A tryptophan sits on a strand of the target, with hydrophobic side chains nearby and acidic ones beyond them. The target is a Suppressor of fused-like domain-containing protein from an unclassified Paenibacillus, possibly just one domain of it. Nothing here was measured: all structures and binding effects are computed predictions.

Target sequence: MSEYRVIMNRSGHETRVEVYYFPPIGEQGITSYATVGLSCTPRSDGRLIGTEWVLALTPELGGESVDRVFSYVCDLVAHHIAVSTDSEIPRVMEESALAPSGWTTRALLLDELRGESEALEELRVGSETVQVLWAVPITAEEASLLLEEGLEAFDEYMDDSDEAIIDPRRS

Starting binder, a 68-residue minibinder: RRRRRRLLPASATPEEREAFAVNIMPIIIAIVVAAVLRRKGFSLEEIREALEEVRRDPRRVMEELRRR

The binder lays an arginine-rich N-terminal loop and its first helix against the target, both touching the target's Trp134. Each step makes mutations in the template, the best binder so far.

Judge the variant with Ile31 to Val and Arg38 to Phe: does predicted binding drop?

Prediction: No, it holds steady, and the template stays. Both positions lie in the first helix. The shorter Val31 still touches the target's Glu52 but loses Ala34 and Val36. Phe38 trades hydrogen bonds to the target's backbone for packing on its Val36 and Gly37, perhaps an even exchange.

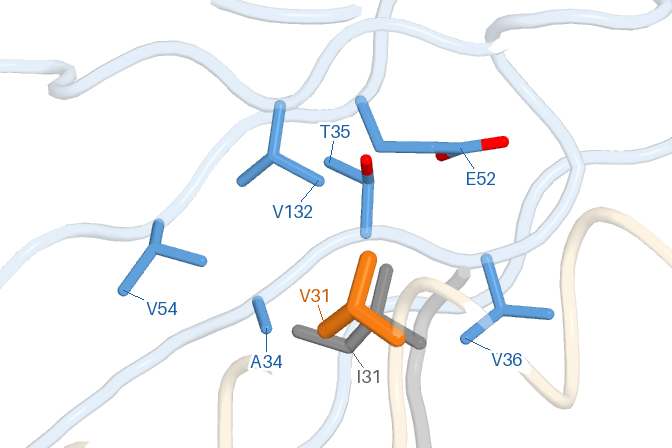
Ile31 to Val near the target's Ala34, Val36 and Glu52, with the old side chain gray, the new one orange and target residues blue. In every panel, a dashed line is a polar contact in that particular model; only those that persist from model to model count as bonds in the text.

How do Ala19 to Thr and Ile31 to His change predicted affinity?

Prediction: They probably lower it, so neither is kept. Position 19 has no lasting target contact either way. His31 reaches the target's Val54 and Val132 and hydrogen-bonds to its Thr35 backbone, but a polar ring may suit this largely hydrophobic spot poorly.

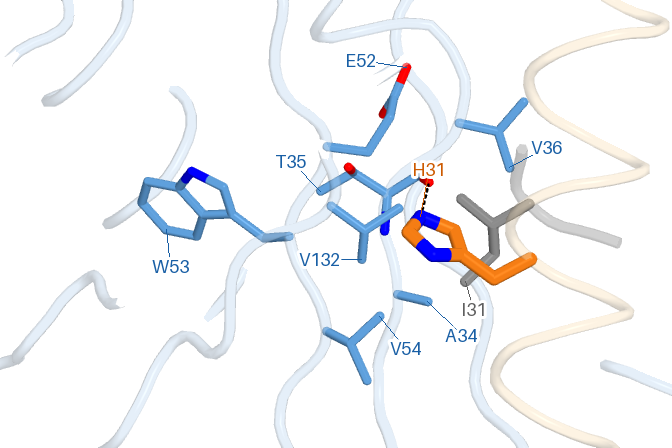
Ile31 to His among the target's Thr35, Glu52, Val54 and Val132.

How does the variant with Arg5 to His and Ile31 to Phe stack up against the template?

Prediction: Far behind it, and it is discarded. In the loop, His5 hydrogen-bonds to the target's Asp111 but loses arginine's salt bridges to Asp111 and Asp155. Phe31 meets the target's Tyr20 and Phe22 instead of its former partners, and the binder shifts. Lost charge, added bulk or both could be responsible.

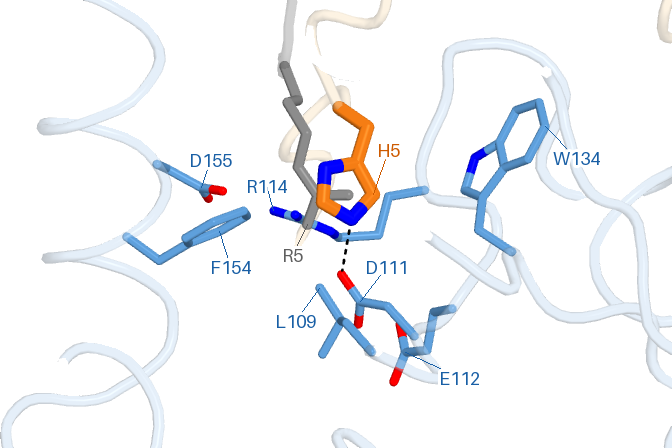
Arg5 to His beside the target's Asp111, Arg114 and Asp155.

With Pro9 to Gln and Ile27 to Trp, would you expect a stronger or weaker binder?

Prediction: Weaker, so the template stands. Gln9, in the loop, loses proline's contact with the target's Ala164. Trp27, in the first helix, meets the target's Phe22 as isoleucine did. The binder moves, possibly to accommodate the large ring, and its Arg5 loses the salt bridge to the target's Asp111.

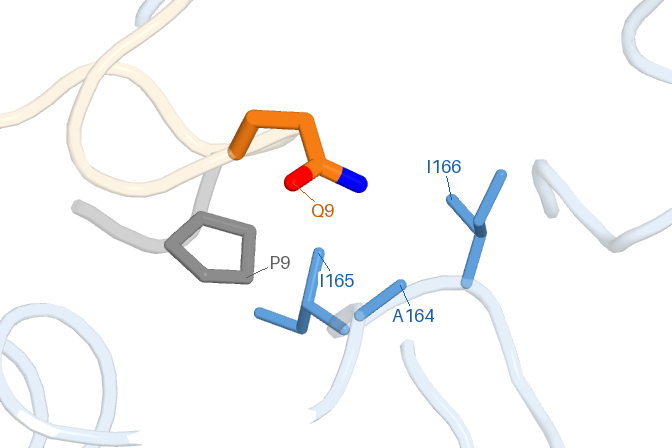
Pro9 to Gln near the target's Ala164 and Ile165, with the old binder laid onto the new pose.

Is predicted binding better after Ile31 to Val and Arg55 to Leu, or not?

Prediction: Better, yes, and both enter the template. Val31 again keeps only the target's Glu52. In the second helix, Arg55 had no stable partner, whereas Leu55 rests against the target's Phe22. This hydrophobic contact is a plausible source of the gain, though leucine is not tested alone.

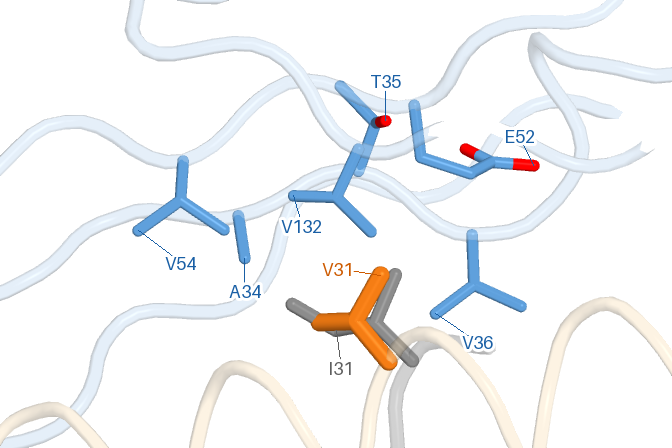
Ile31 to Val near the target's Ala34, Val36 and Glu52.

Judge the variant with Arg38 to Lys and Leu51 to Ile: does predicted binding drop?

Prediction: No, it climbs, and both are carried forward. Lys38 keeps the hydrogen bond to the target's Arg16 backbone and adds a salt bridge to its Glu18. In the second helix, Ile51 touches the target's Phe22 as well as Tyr20. Either the charge pair or the wider aromatic coverage could help.

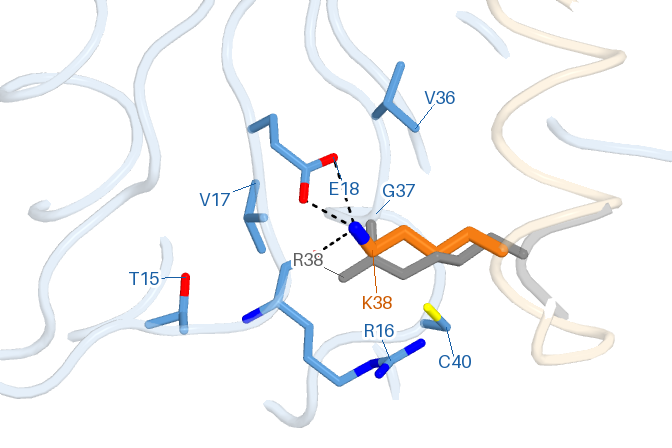
Arg38 to Lys beside the target's Arg16, Glu18 and Val36.

How do Ala10 to Arg and Val31 to Ile change predicted affinity?

Prediction: They probably leave it unchanged, and neither is kept. Arg10 forms a salt bridge with the target's Asp162, which alanine only grazed, but the binder's Pro9 and Ser11 lose their hold on that aspartate. Ile31 reaches the target's Phe22, Ala34 and Val36 without evident net benefit.

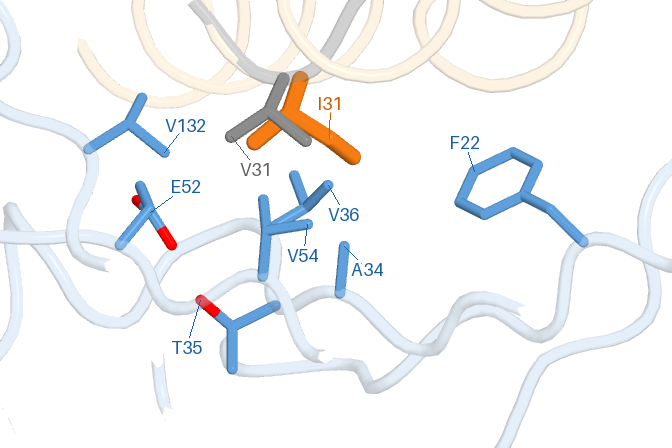
Val31 to Ile among the target's Phe22, Ala34, Val36 and Glu52.

How does the variant with Ala10 to Val and Ala34 to Leu compare with the template?

Prediction: Behind it, so it is set aside. Val10 leans on the target's Asp159, an unpromising partner for a hydrophobic group. Leu34, in the first helix, touches only the target's Val36, as alanine did. The extra bulk may disturb nearby packing, since the binder's Ile51 loses the target's Phe22.

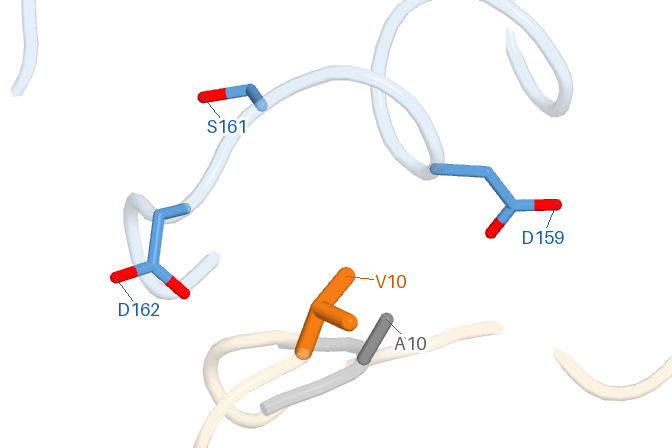
Ala10 to Val near the target's Asp159 and Asp162.

With Ile28 to Val and Ile47 to Val, would you expect a stronger or weaker binder?

Prediction: Neither; it is comparable, and the template stays. In the first helix, Val28 loses the target's Trp134 but retains Leu113 and Leu120, which may be enough. Position 47, in the second helix, only brushes the target with either residue.

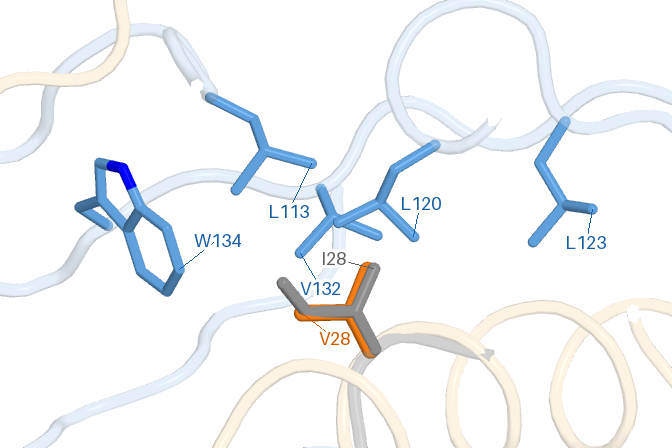
Ile28 to Val among the target's Leu113, Leu120 and Trp134.

Is predicted binding better after Arg3 to His and Lys38 to Tyr, or not?

Prediction: It is worse, and both are dropped. His3 removes a positive charge near the target's Arg114 and hydrogen-bonds to its Asp159, which looks favorable. Tyr38 keeps the bond to the target's Arg16 backbone but gives up the Glu18 salt bridge. That loss may contribute, though the pairing leaves the cause open.

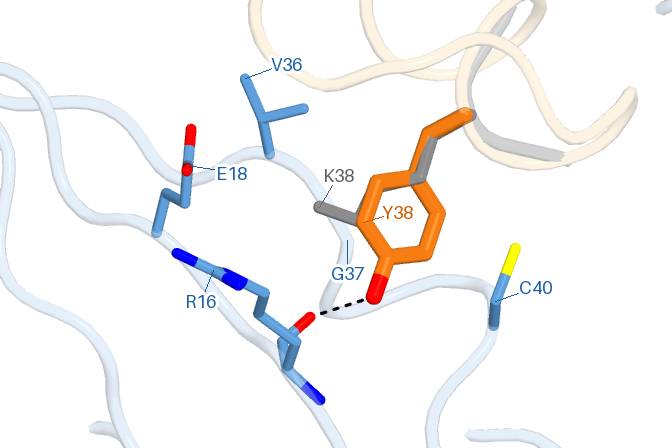
Lys38 to Tyr beside the target's Arg16, Glu18 and Cys40.

Judge the variant with Arg6 to Thr and Arg48 to Ser: does predicted binding drop?

Prediction: No, it holds steady, and the template is unchanged. Thr6 loses salt bridges to the target's Asp111 and Asp155, but neighboring arginines of the binder may compensate: Arg2 gains one to the target's Glu112. In the second helix, Ser48 replaces packing on the target's Tyr4 and Tyr20 with a hydrogen bond to Tyr20.

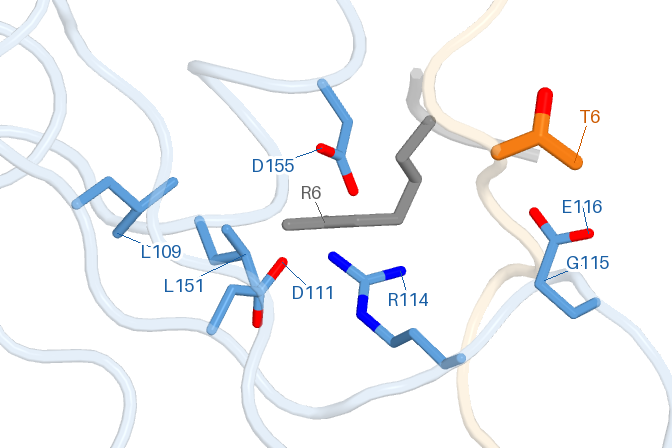
Arg6 to Thr near the target's Asp111, Arg114 and Asp155.

How do Pro9 to Met and Lys38 to Asp change predicted affinity?

Prediction: They probably leave it about the same, and neither is adopted. Met9 lets go of the target's Asp162 and Ala164, and Asp38 loses the bonds to its Arg16 and Glu18. New packing by the binder's Phe20, Val22 and Asn23 may offset this. The Glu18 salt bridge appears dispensable.

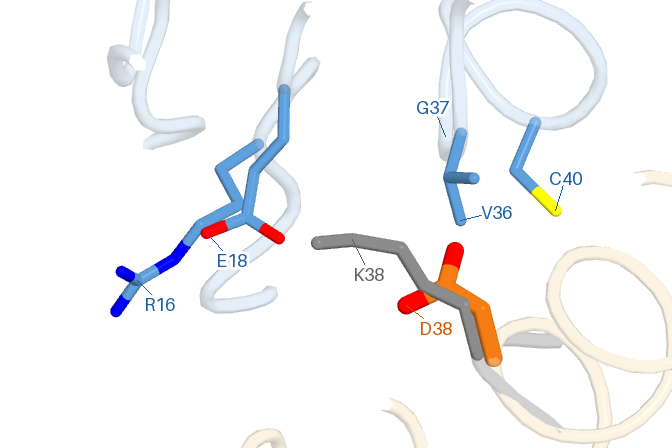
Lys38 to Asp beside the target's Arg16, Glu18 and Val36.

How does the variant with Arg4 to His and Glu52 to His stack up against the template?

Prediction: Roughly level, so the template remains. Position 4 only skims the target's Arg114 and Gly115 either way. His52, in the binder's second helix, gains a hydrogen bond to the target's Glu3, a peripheral contact that may be worth little.

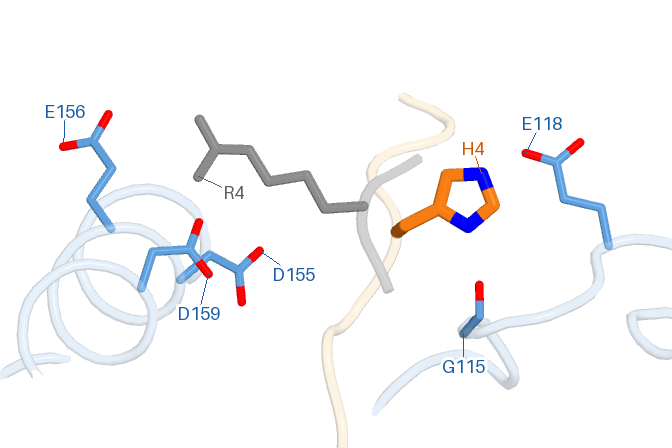
Arg4 to His near the target's Gly115, Glu118 and Asp155.

With Arg3 to Pro and Pro9 to Lys, would you expect a stronger or weaker binder?

Prediction: Stronger, and both join the template. Pro3 removes a like charge near the target's Arg114 and bonds to it through the backbone, although His3 did so too in a losing pair. Lys9 lies along the target's Asp162, Glu163 and Ala164, where positive charge should be welcome. The binder's Leu7 also gains backbone hydrogen bonds to the target's Ile165 and Ile166, suggesting a better-seated loop.

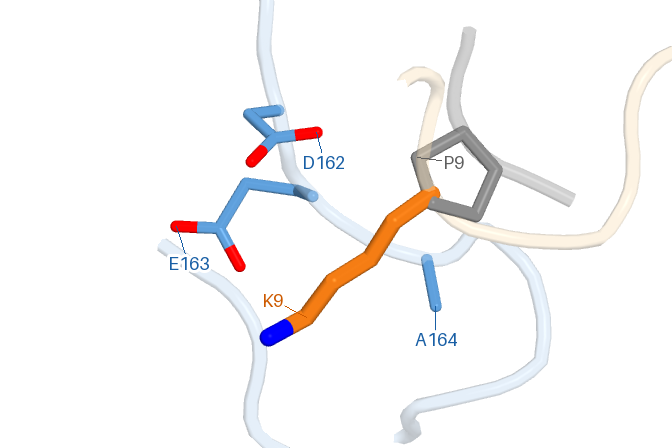
Pro9 to Lys along the target's Asp162, Glu163 and Ala164.

Is predicted binding better after Arg2 to Tyr and Leu8 to Met, or not?

Prediction: It is worse, so neither stays. Tyr2 forfeits the salt bridge to the target's Glu112 and finds no lasting partner. Met8 loses leucine's packing on the target's Ile166. Either loss could loosen the loop.

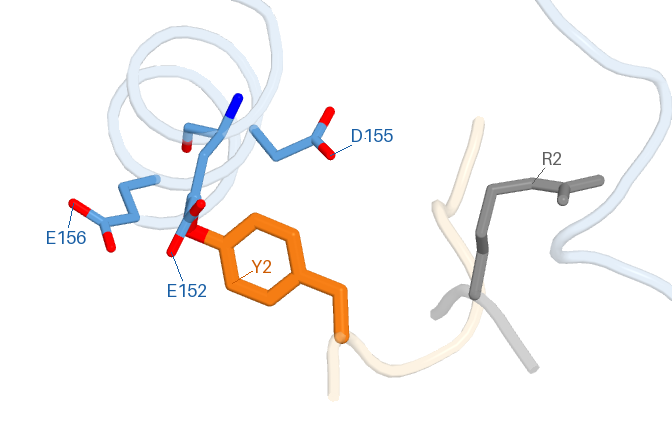
Arg2 to Tyr with the target's Glu152, Asp155 and Glu156, and the old binder laid onto the new pose.

Judge the variant with Glu52 to Val and Leu65 to Ile: does predicted binding drop?

Prediction: Yes, it drops, and the template is retained. The binder's Val52 cannot make glutamate's hydrogen bonds to the target's Ser2. In the third helix, Ile65 loses leucine's contact with the target's Val125, perhaps because it branches closer to the backbone.

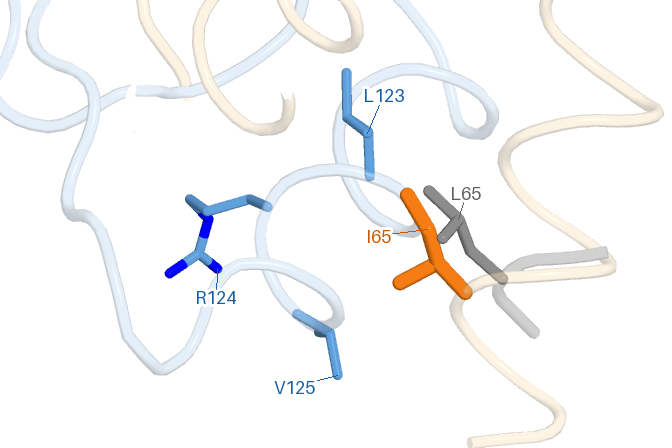
Leu65 to Ile near the target's Leu123, Arg124 and Val125.

The best design overall carries Pro3, Lys9, Val31, Lys38, Ile51 and Leu55. It is predicted to bind far better than the start, with a confidently modelled interface.

Final sequence: RRPRRRLLKASATPEEREAFAVNIMPIIIAVVVAAVLKRKGFSLEEIREAIEEVLRDPRRVMEELRRR

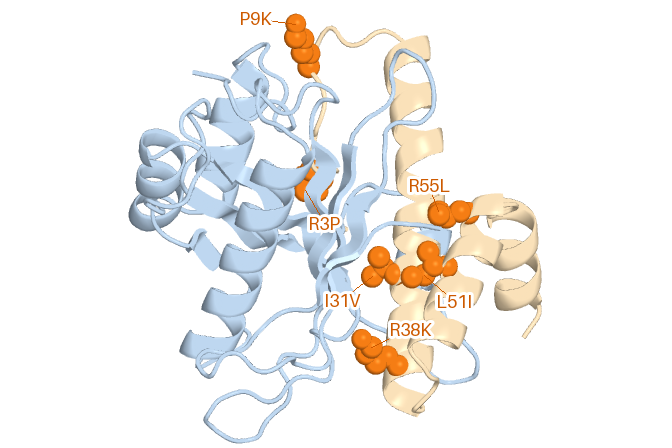
The final complex, with the target pale blue, the binder pale orange and side chains that differ from the start as orange spheres.

What does this target want? Because mutations came in pairs, single-position lessons are inferences. The predictions favor a positively charged binder loop, with Arg2 facing the target's Glu112, Arg5 its Asp111 and Asp155, and Lys9 its Asp162 and Glu163. Within that loop they favor Pro3 beside the target's Arg114, and leucines at 7 and 8 against its Trp134, Ile165 and Ile166.

Along the helices, the predictions favor hydrophobic side chains of moderate size. The binder's Ile24 covers the target's Trp134, and isoleucine or valine at 28 covers its Leu113 and Leu120. The binder's Ile27, Ile51 and Leu55 gather around the target's Phe22, and its Leu65 meets the target's Val125. Binder position 31 accepts valine or isoleucine, 38 does well with lysine but tolerates some alternatives, and 52 suits a hydrogen-bonding side chain. The predictions argue against rings at 27 or 31, bulkier hydrophobic groups at 10 and 34 together, and removing the charge at 2 or 5.